Editing a minibinder against an L,D-transpeptidase

A phenylalanine on a glycine-rich loop is the landmark of this site on the L,D-transpeptidase catalytic domain from Burkholderiales. Around it lie more loops and several arginines. The binder is a helical protein of 90 residues.

Target: MMELEPLHIRISVRDQTLRLAGAAQKIYYPISTARLGVGCGFGSFRTPTGLHRVRIKIGAGLPINSILAARRPTGMLLDDELQHSNPGRDWILTRILWLDGLELGINKGGLVDTLRRHIYIHGTADEASIGKPASHGCIRMRNADLVDLFDRVQNGVQVVIEA

Starting binder: METPLQLLAKIIVNIDNPKEFKKLVKEYAKMGGSFYEDVKDLAKELKKFYKKAGSPEKLLKELLRQSTPEEREEILEGLKPFGDIYEKVQ

Structure prediction before any mutation:
């Protein structure tokens, strides 16, 4: 134990897993990334890769299934009526970990900027899809897993997204 | 079937046509299952890129330059109906 790694997140698109590692932690969560695969481009509906950090955590203290819109809590909880009334909706639930790219020209700046693309780690109503690529660019998690991850990390935590 | 990047190319071509731009952005939102308000913010970002680039052709060139070969092919396919711009960006 000469040196402990700082706490960090590793996302494997290939394996559809998110690993929280370092600081004597090693926790795996299943995830869902973009159905169309990896890509950093604006409007690509693809999951960006490379070195990132969590810039902003949103939703502390909210009940599970709290609906977020435009990065703000709505005060509403997702229920069966809302789902039936909005088929095909990609609900953003529970928490947001808003990602910021750290590699200029790859995932930061111009038309390859993860932050400006609004790429999040967030909760989903489609928990059945977790473990398979099904999103439109963001990283989806089961709502309970997301609460657990959210409570373990601080703003600034490093996130590496690998193909 | 139209891909997100094919639609994005059409959105950029029509960025100075408010009615068509709004229509295409709504189609883009539907494609992603998104709340309109979230896509509206991304559309605002796109307009900022447009103002910085100075023209649809310059914005498209920058988008193509930063795209993978697969993404580039999709963008170009979306531009084919707009022959003049399609030729200018190659």
């Amino acid at each position: 134990m000469m040196e402990l790694e700082p706490l960090h997140i590793r996302i494997s698109v290939r394996d559809q897993t998110l690993r929280l590692a370092g600081a004597a932690q090693k926790i795996y969560y299943p995830i869902s990334t973009a159905r169309l695969g990896v890509g950093c481009g604006f409007g690509s509906f693809r999951t960006p890769t490379g070195l990132h950090r969590v810039r902003i955590k949103i939703g502390a203290g909210l009940p599970i299934n709290s609906i977020l819109a435009a990065r703000r809590p709505t005060g509403m909880l997702l229920d069966d009526e809302l789902q039936h009334s909005n088929p095909g909706r990609d609900w953003i639930l529970t928490r947001i970990l808003w990602l910021d790219g750290l590699e200029l020209g790859i995932n930061k700046g111009g038309l390859v900027d993860t932050l400006r693309r609004h790429i999040y780690i967030h909760g989903t109503a489609d928990e059945a899809s977790i473990g398979k690529p099904a999103s439109h660019g963001c990283i989806r998690m089961r709502n309970a897993d997301l609460v657990d991850l959210f409570d373990r990390v601080q703003n600034g935590v490093q996130v590496v997204i690998e193909a | 079937m139209e891909t997100p990047l094919q639609l994005l190319a059409k959105i950029i071509v029509n960025i100075d046509n408010p009615k068509e731009f709004k229509k295409l952005v709504k189609e883009y939102a539907k494609m992603g299952g998104s709340f309109y308000e979230d896509v509206k913010d991304l559309a605002k970002e796109l307009k900022k890129f447009y103002k910085k680039a100075g023209s649809p052709e310059k914005l498209l060139k920058e988008l193509l330059r930063q795209s993978t070969p697969e993404e580039r092919e999709e963008i170009l396919e979306g531009l084919k109906p707009f022959g003049d711009i399609y030729e200018k960006v190659q």

All structures and binding outcomes here come from computer prediction, not from measurement. Each mutant is made from and compared with the reference, the best design so far, and its edits are dropped unless it becomes the new reference. Target residues are always identified as such; all others belong to the binder.

Problem: What does F35→Y + Y36→H do, where a loop leads into helix 3?

Solution: The pair is predicted to be harmless. Y35 keeps the phenylalanine's contact with the target's R89 and adds a hydrogen bond to the target's P87 backbone, with no evident benefit. Neither residue at 36 makes lasting contact.

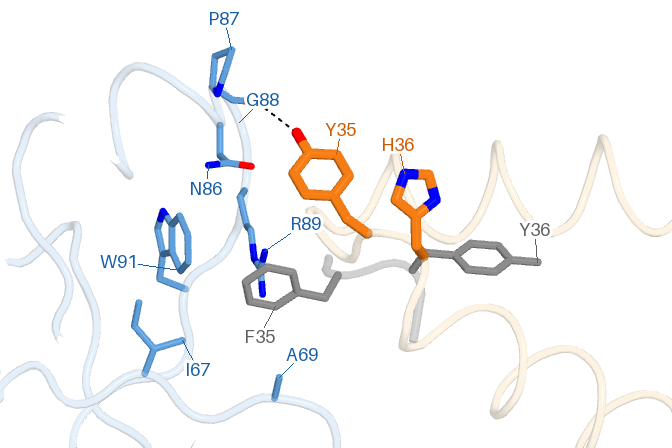
F35→Y + Y36→H near the target's P87 and R89, with old side chains gray, new ones orange and target residues blue. These views use one predicted model apiece and draw its polar contacts as dashes; only those that persist from model to model count as bonds in the text.

Problem: How does L46→D + E62→A, in helices 3 and 4, fare?

Solution: The predicted loss is large, and the binder can no longer be placed reliably. In the reference, L46 rests on the target's F42, and E62 on the target's L111. A carboxylate against an aromatic ring is a plausible cause, but the edits are not separated.

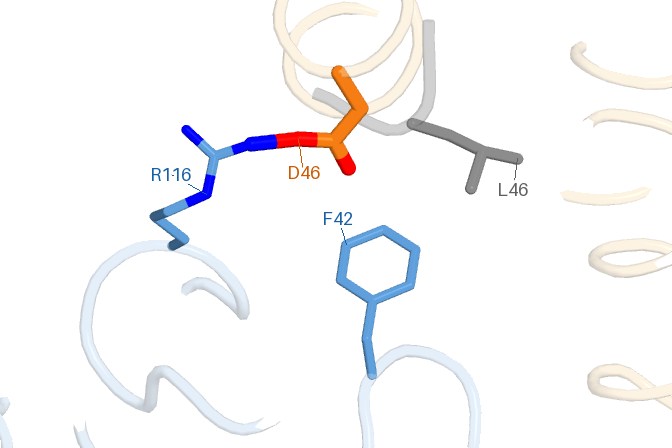
L46→D beside the target's F42 and R116.

Problem: What about G33→F + L46→K, the former in the loop after helix 2?

Solution: This is predicted to weaken binding greatly, leaving the binder's position uncertain. G33 had a backbone-to-backbone hydrogen bond with the target's D90. A ring might disturb that approach, or lysine's charge might suit the target's F42 poorly; either edit could be responsible.

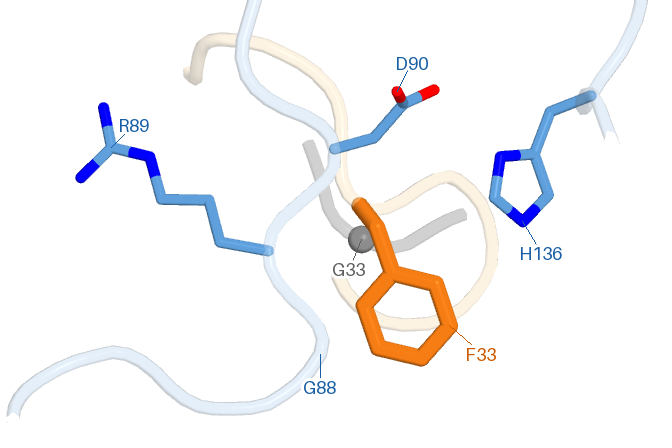
G33→F near the target's R89, D90 and H136.

Problem: What follows from M31→Q + E45→D, in helices 2 and 3?

Solution: The predicted effect is negative. M31 lay against the target's F45, whereas Q31 only grazes it. The shorter D45 keeps the salt bridge to the target's R116 and touches the target's F42, but K48 now sits near that arginine, where like charges may repel.

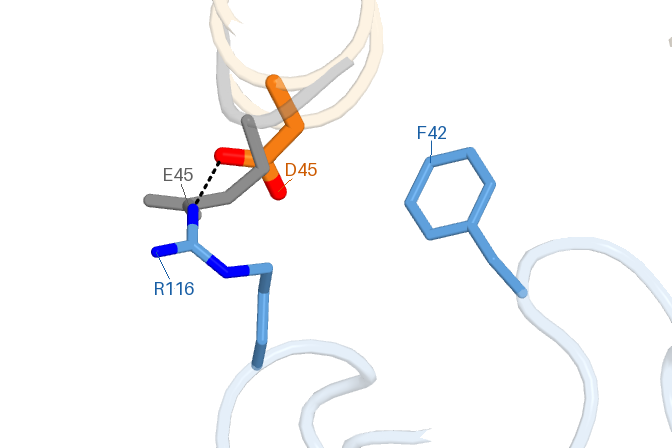
E45→D with the target's F42 and R116.

Problem: And M31→Q alone?

Solution: It is predicted to be harmful by itself. Here Q31 does lie against the target's F45, its backbone hydrogen-bonds to the target's H136, and E71 gains a salt bridge with the target's R46. Presumably a polar amide is still a poorer partner for the ring than methionine.

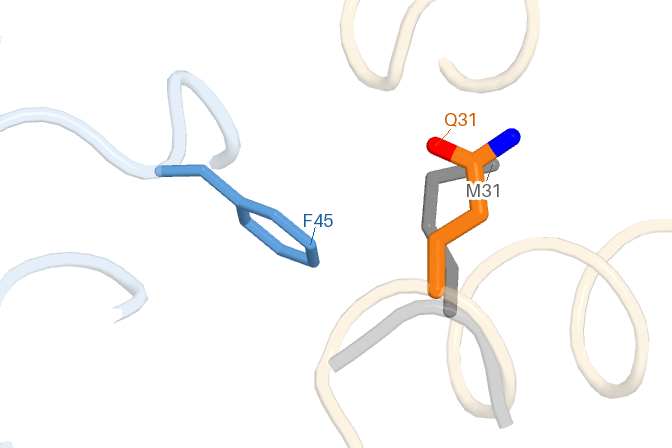
M31→Q next to the target's F45.

Problem: What happens with F35→S, in the loop before helix 3?

Solution: It is predicted to strengthen binding, and this mutant becomes the reference. Serine gives up the phenylalanine's contact with the target's R89 and forms no steady replacement, so the contacts do not explain the gain.

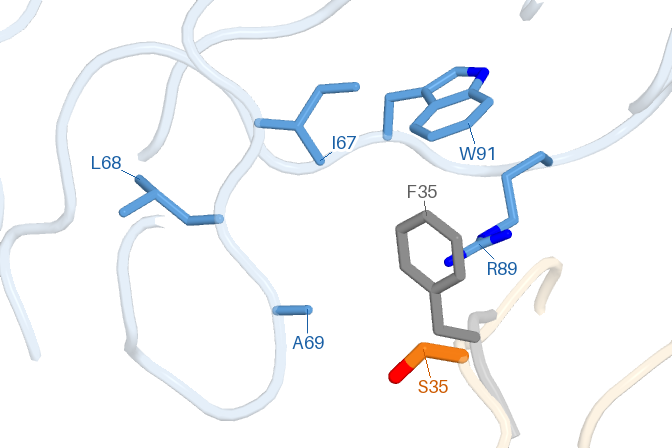
F35→S near the target's A69, R89 and W91.

Problem: How does S35→G + F49→R, in that loop and helix 3, compare?

Solution: The result is a predicted loss. G35 only brushes the target's R89. F49 nestled among the target's F42, G110, L111 and R116; arginine retains the leucine contact and hydrogen-bonds to the glycine's backbone, but loses the rest. Removing the ring probably matters, though a more flexible loop could also contribute.

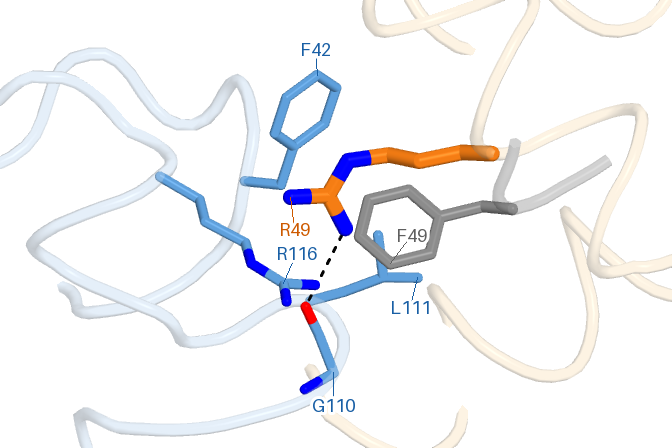
F49→R among the target's F42, G110, L111 and R116.

Problem: What does S34→M + L42→K do, again in the loop and helix 3?

Solution: The pair is predicted to be helpful and joins S35 in the new reference. M34, like the serine, only skims the target's R89. K42 preserves leucine's contact with the target's F42 and adds a hydrogen bond to the target's R117 backbone, as suits a hydrocarbon stem with a polar tip. E37 now meets the target's A69, D41 touches the target's A70, and D38 hydrogen-bonds to that alanine's backbone. Neither edit is tested alone, so the credit stays with the pair.

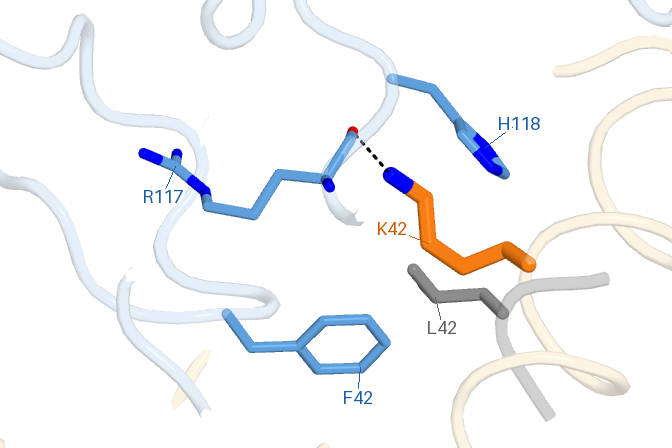
L42→K with the target's F42, R117 and H118.

Problem: What is the effect of P4→D, in helix 1?

Solution: It is predicted to weaken binding. Aspartate keeps proline's contacts with the target's L36 and F45, adding a hydrogen bond to the latter's backbone and a salt bridge to the target's R46. However, other contacts rearrange, and E37 and D38 let go of the target's A69 and A70. A charge on this nonpolar patch may shift the whole binder unfavorably.

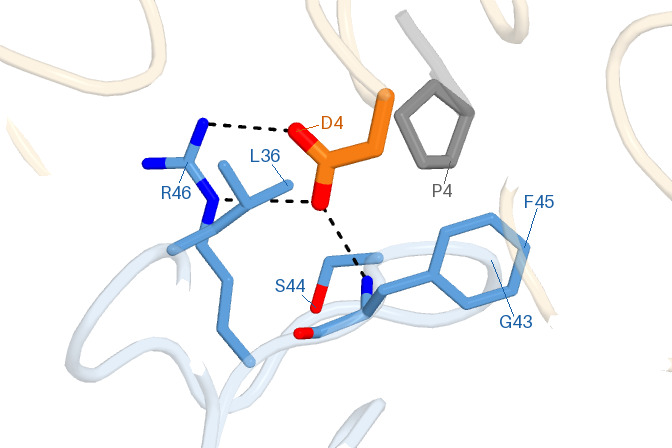
P4→D near the target's L36, F45 and R46.

Problem: Does Q66→E, in helix 4, matter?

Solution: Predicted binding is essentially unchanged. Glutamate loses glutamine's contact with the target's V112, but still lies against the target's L111 and hydrogen-bonds to its backbone. Either side chain can accept such a bond.

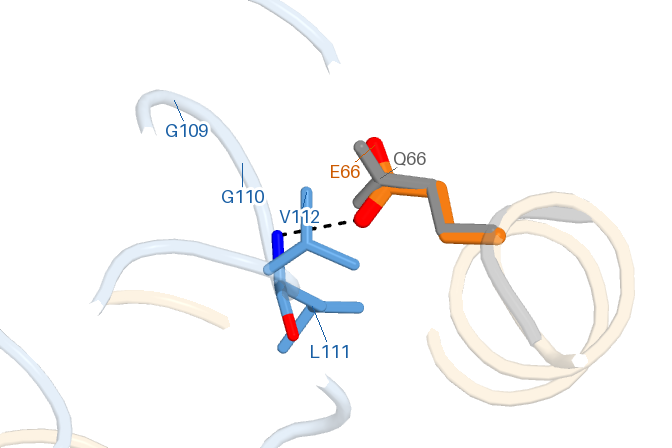
Q66→E beside the target's L111 and V112.

Problem: What about E62→Q, one turn earlier?

Solution: The predicted effect is neutral. Both residues lean on the target's L111, suggesting that the charge contributes little.

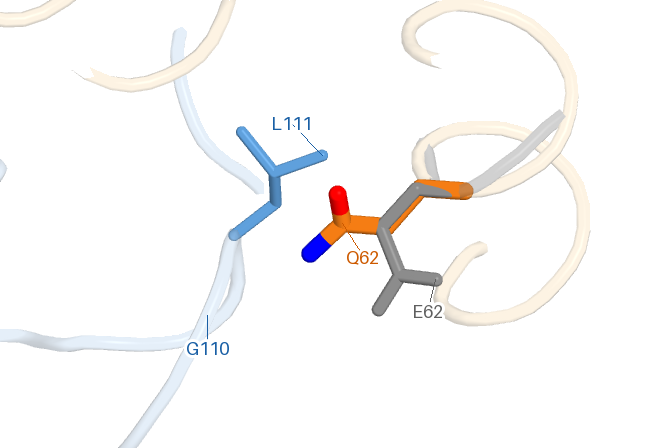
E62→Q beside the target's G110 and L111.

Problem: How does G33→Y + K42→L, in the loop and helix 3, fare?

Solution: It is predicted to be very harmful, and no dependable binding position emerges. At stake are G33's hydrogen bond with the target's D90 and K42's with the target's R117. Earlier references accommodate L42, so the tyrosine is the likelier cause, although it is not isolated.

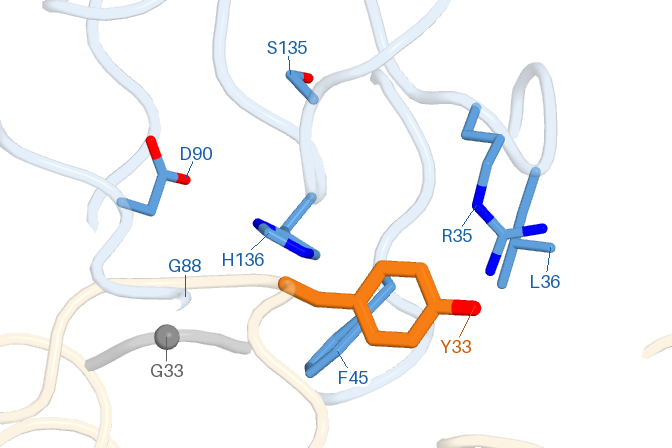
G33→Y laid onto the reference's pose, near the target's F45, D90 and H136.

Problem: What does the charge reversal E70→K do in helix 5?

Solution: It brings no clear predicted gain or loss. The salt bridge to the target's R46 disappears, and lysine hardly reaches the arginine. The bridge seems dispensable, perhaps because E74 also pairs with that residue.

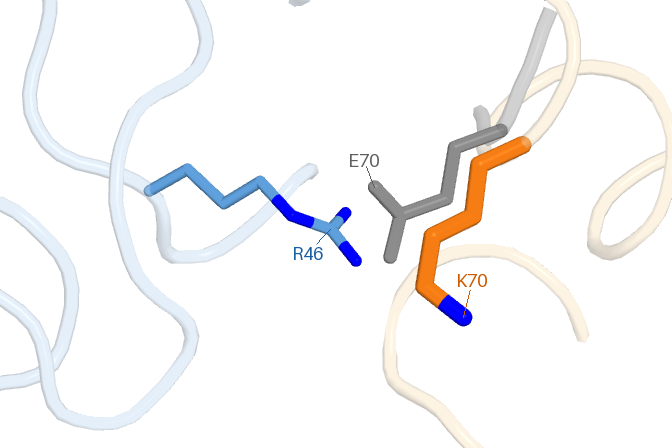
E70→K near the target's R46.

Problem: What comes of L8→M, in helix 1?

Solution: The edit is predicted to be harmless. Methionine covers the target's F42 as leucine did, consistent with their similar nonpolar bulk. E71 gains contact with the target's R46 and a hydrogen bond to the target's G41 backbone, without apparent advantage.

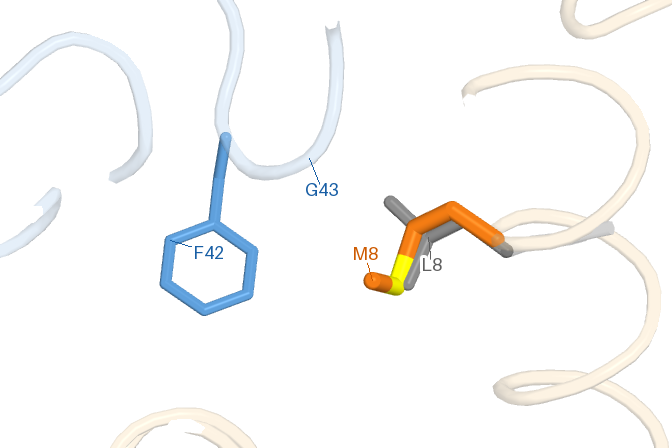
L8→M with the target's F42 and G43.

Problem: And F49→M + Q66→G, in helices 3 and 4?

Solution: Together they give a predicted loss. M49 reaches the target's F42 and L111 but, unlike phenylalanine, misses the target's G110 and R116. G66 forfeits the hydrogen bond to the target's L111 backbone. K42 and E45 also slip off the target's F42. Both edits thin the interface, so their shares are unclear.

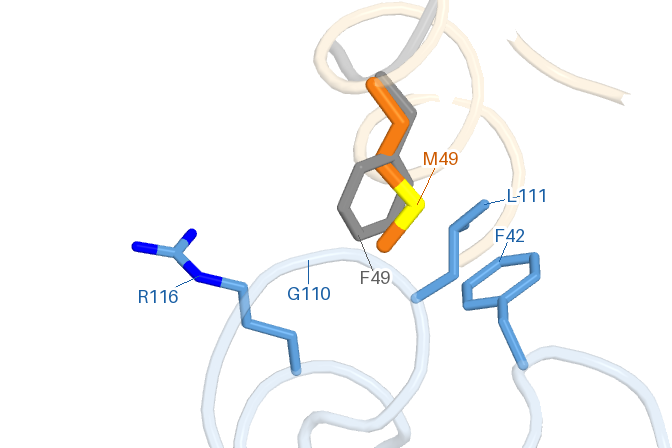
F49→M among the target's F42, G110, L111 and R116.

Problem: What does G33→K do in the loop after helix 2?

Solution: Binding is predicted to stay about the same. Lysine retains the backbone hydrogen bond with the target's D90 and lies along the target's G88 and R89, while D41 gains a hydrogen bond to the target's H118. Glycine is therefore not required; a flexible chain may find room where a rigid ring cannot.

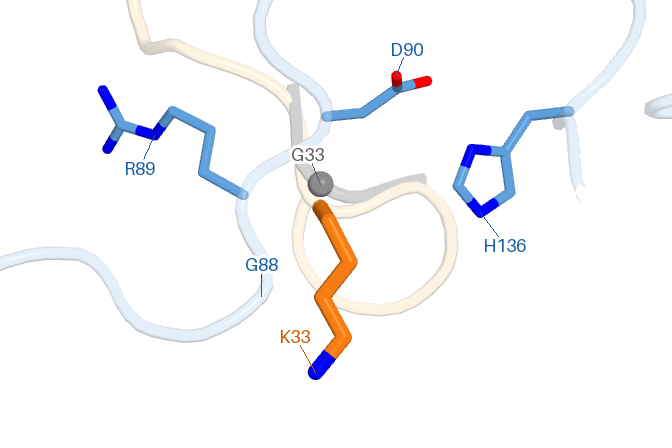
G33→K with the target's G88, R89 and D90.

Problem: How does T3→Q + Q66→E, near the N-terminus and in helix 4, compare?

Solution: The predicted effect is negligible. T3 had no steady contact, and Q3 merely brushes the target's L36. E66 keeps the backbone hydrogen bond and this time touches both L111 and V112 of the target.

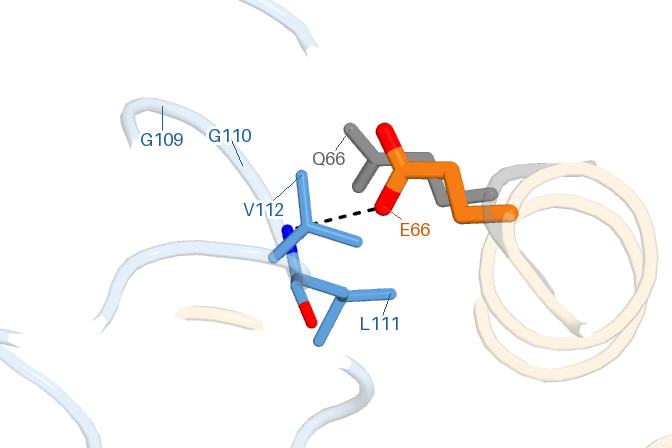
Q66→E near the target's G110, L111 and V112.

Problem: What about L63→M + Q66→E, both in helix 4?

Solution: The pair is predicted to be harmless. M63 takes over leucine's nonpolar contact with the target's L111, and E66 holds the hydrogen bond to that residue's backbone while losing touch with the target's V112.

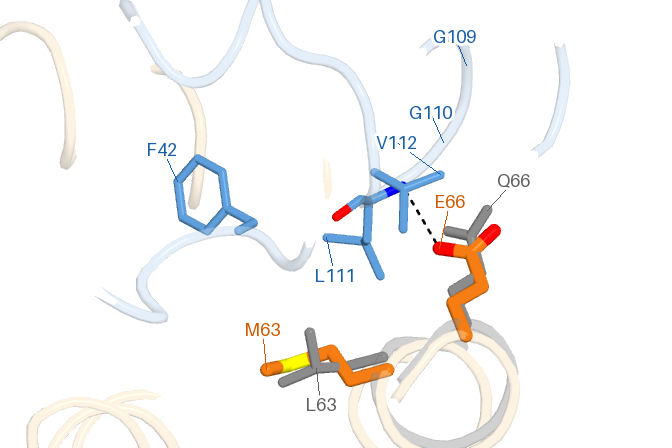
L63→M + Q66→E near the target's F42, L111 and V112.

The best design carries S34→M + F35→S + L42→K, a large predicted gain over the start, with a confidently modelled interface.

Final binder: METPLQLLAKIIVNIDNPKEFKKLVKEYAKMGGMSYEDVKDKAKELKKFYKKAGSPEKLLKELLRQSTPEEREEILEGLKPFGDIYEKVQ

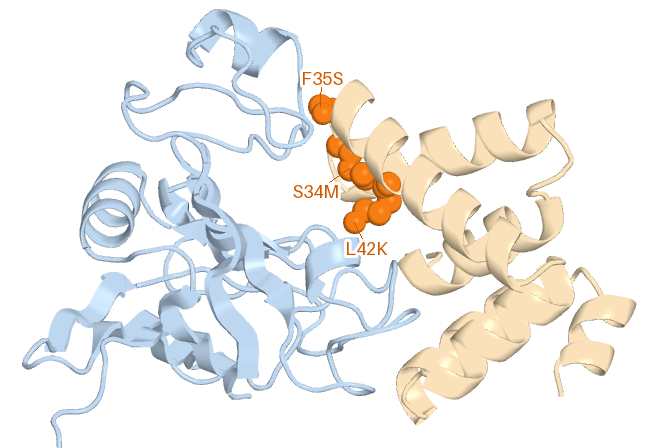
The final complex, with the target pale blue, the binder pale orange and the changed side chains as orange spheres.

The predictions favor nonpolar cover for the target's exposed hydrophobic residues. Its F42 takes leucine or methionine at binder position 8, leucine at 46 and phenylalanine at 49. Its F45 takes P4, Y28 and M31. Its L111 takes F49, leucine or methionine at 63, and glutamine or glutamate at 62 and 66, with 66 hydrogen-bonding to the target's backbone.

Around this core, the predictions favor serine at 35, and K42 together with M34. Glycine or lysine at 33 preserves the hydrogen bond with the target's D90. D41, E45 and E74 pair with target arginines, although the similar bridge from E70 appears optional.

They argue against glutamine at 31 and aspartate at 4 and, from paired edits only, against charge at 46, aromatic rings at 33 and replacing F49. Extra polar contacts are not predicted to make up for a poorer match to the target's nonpolar surface.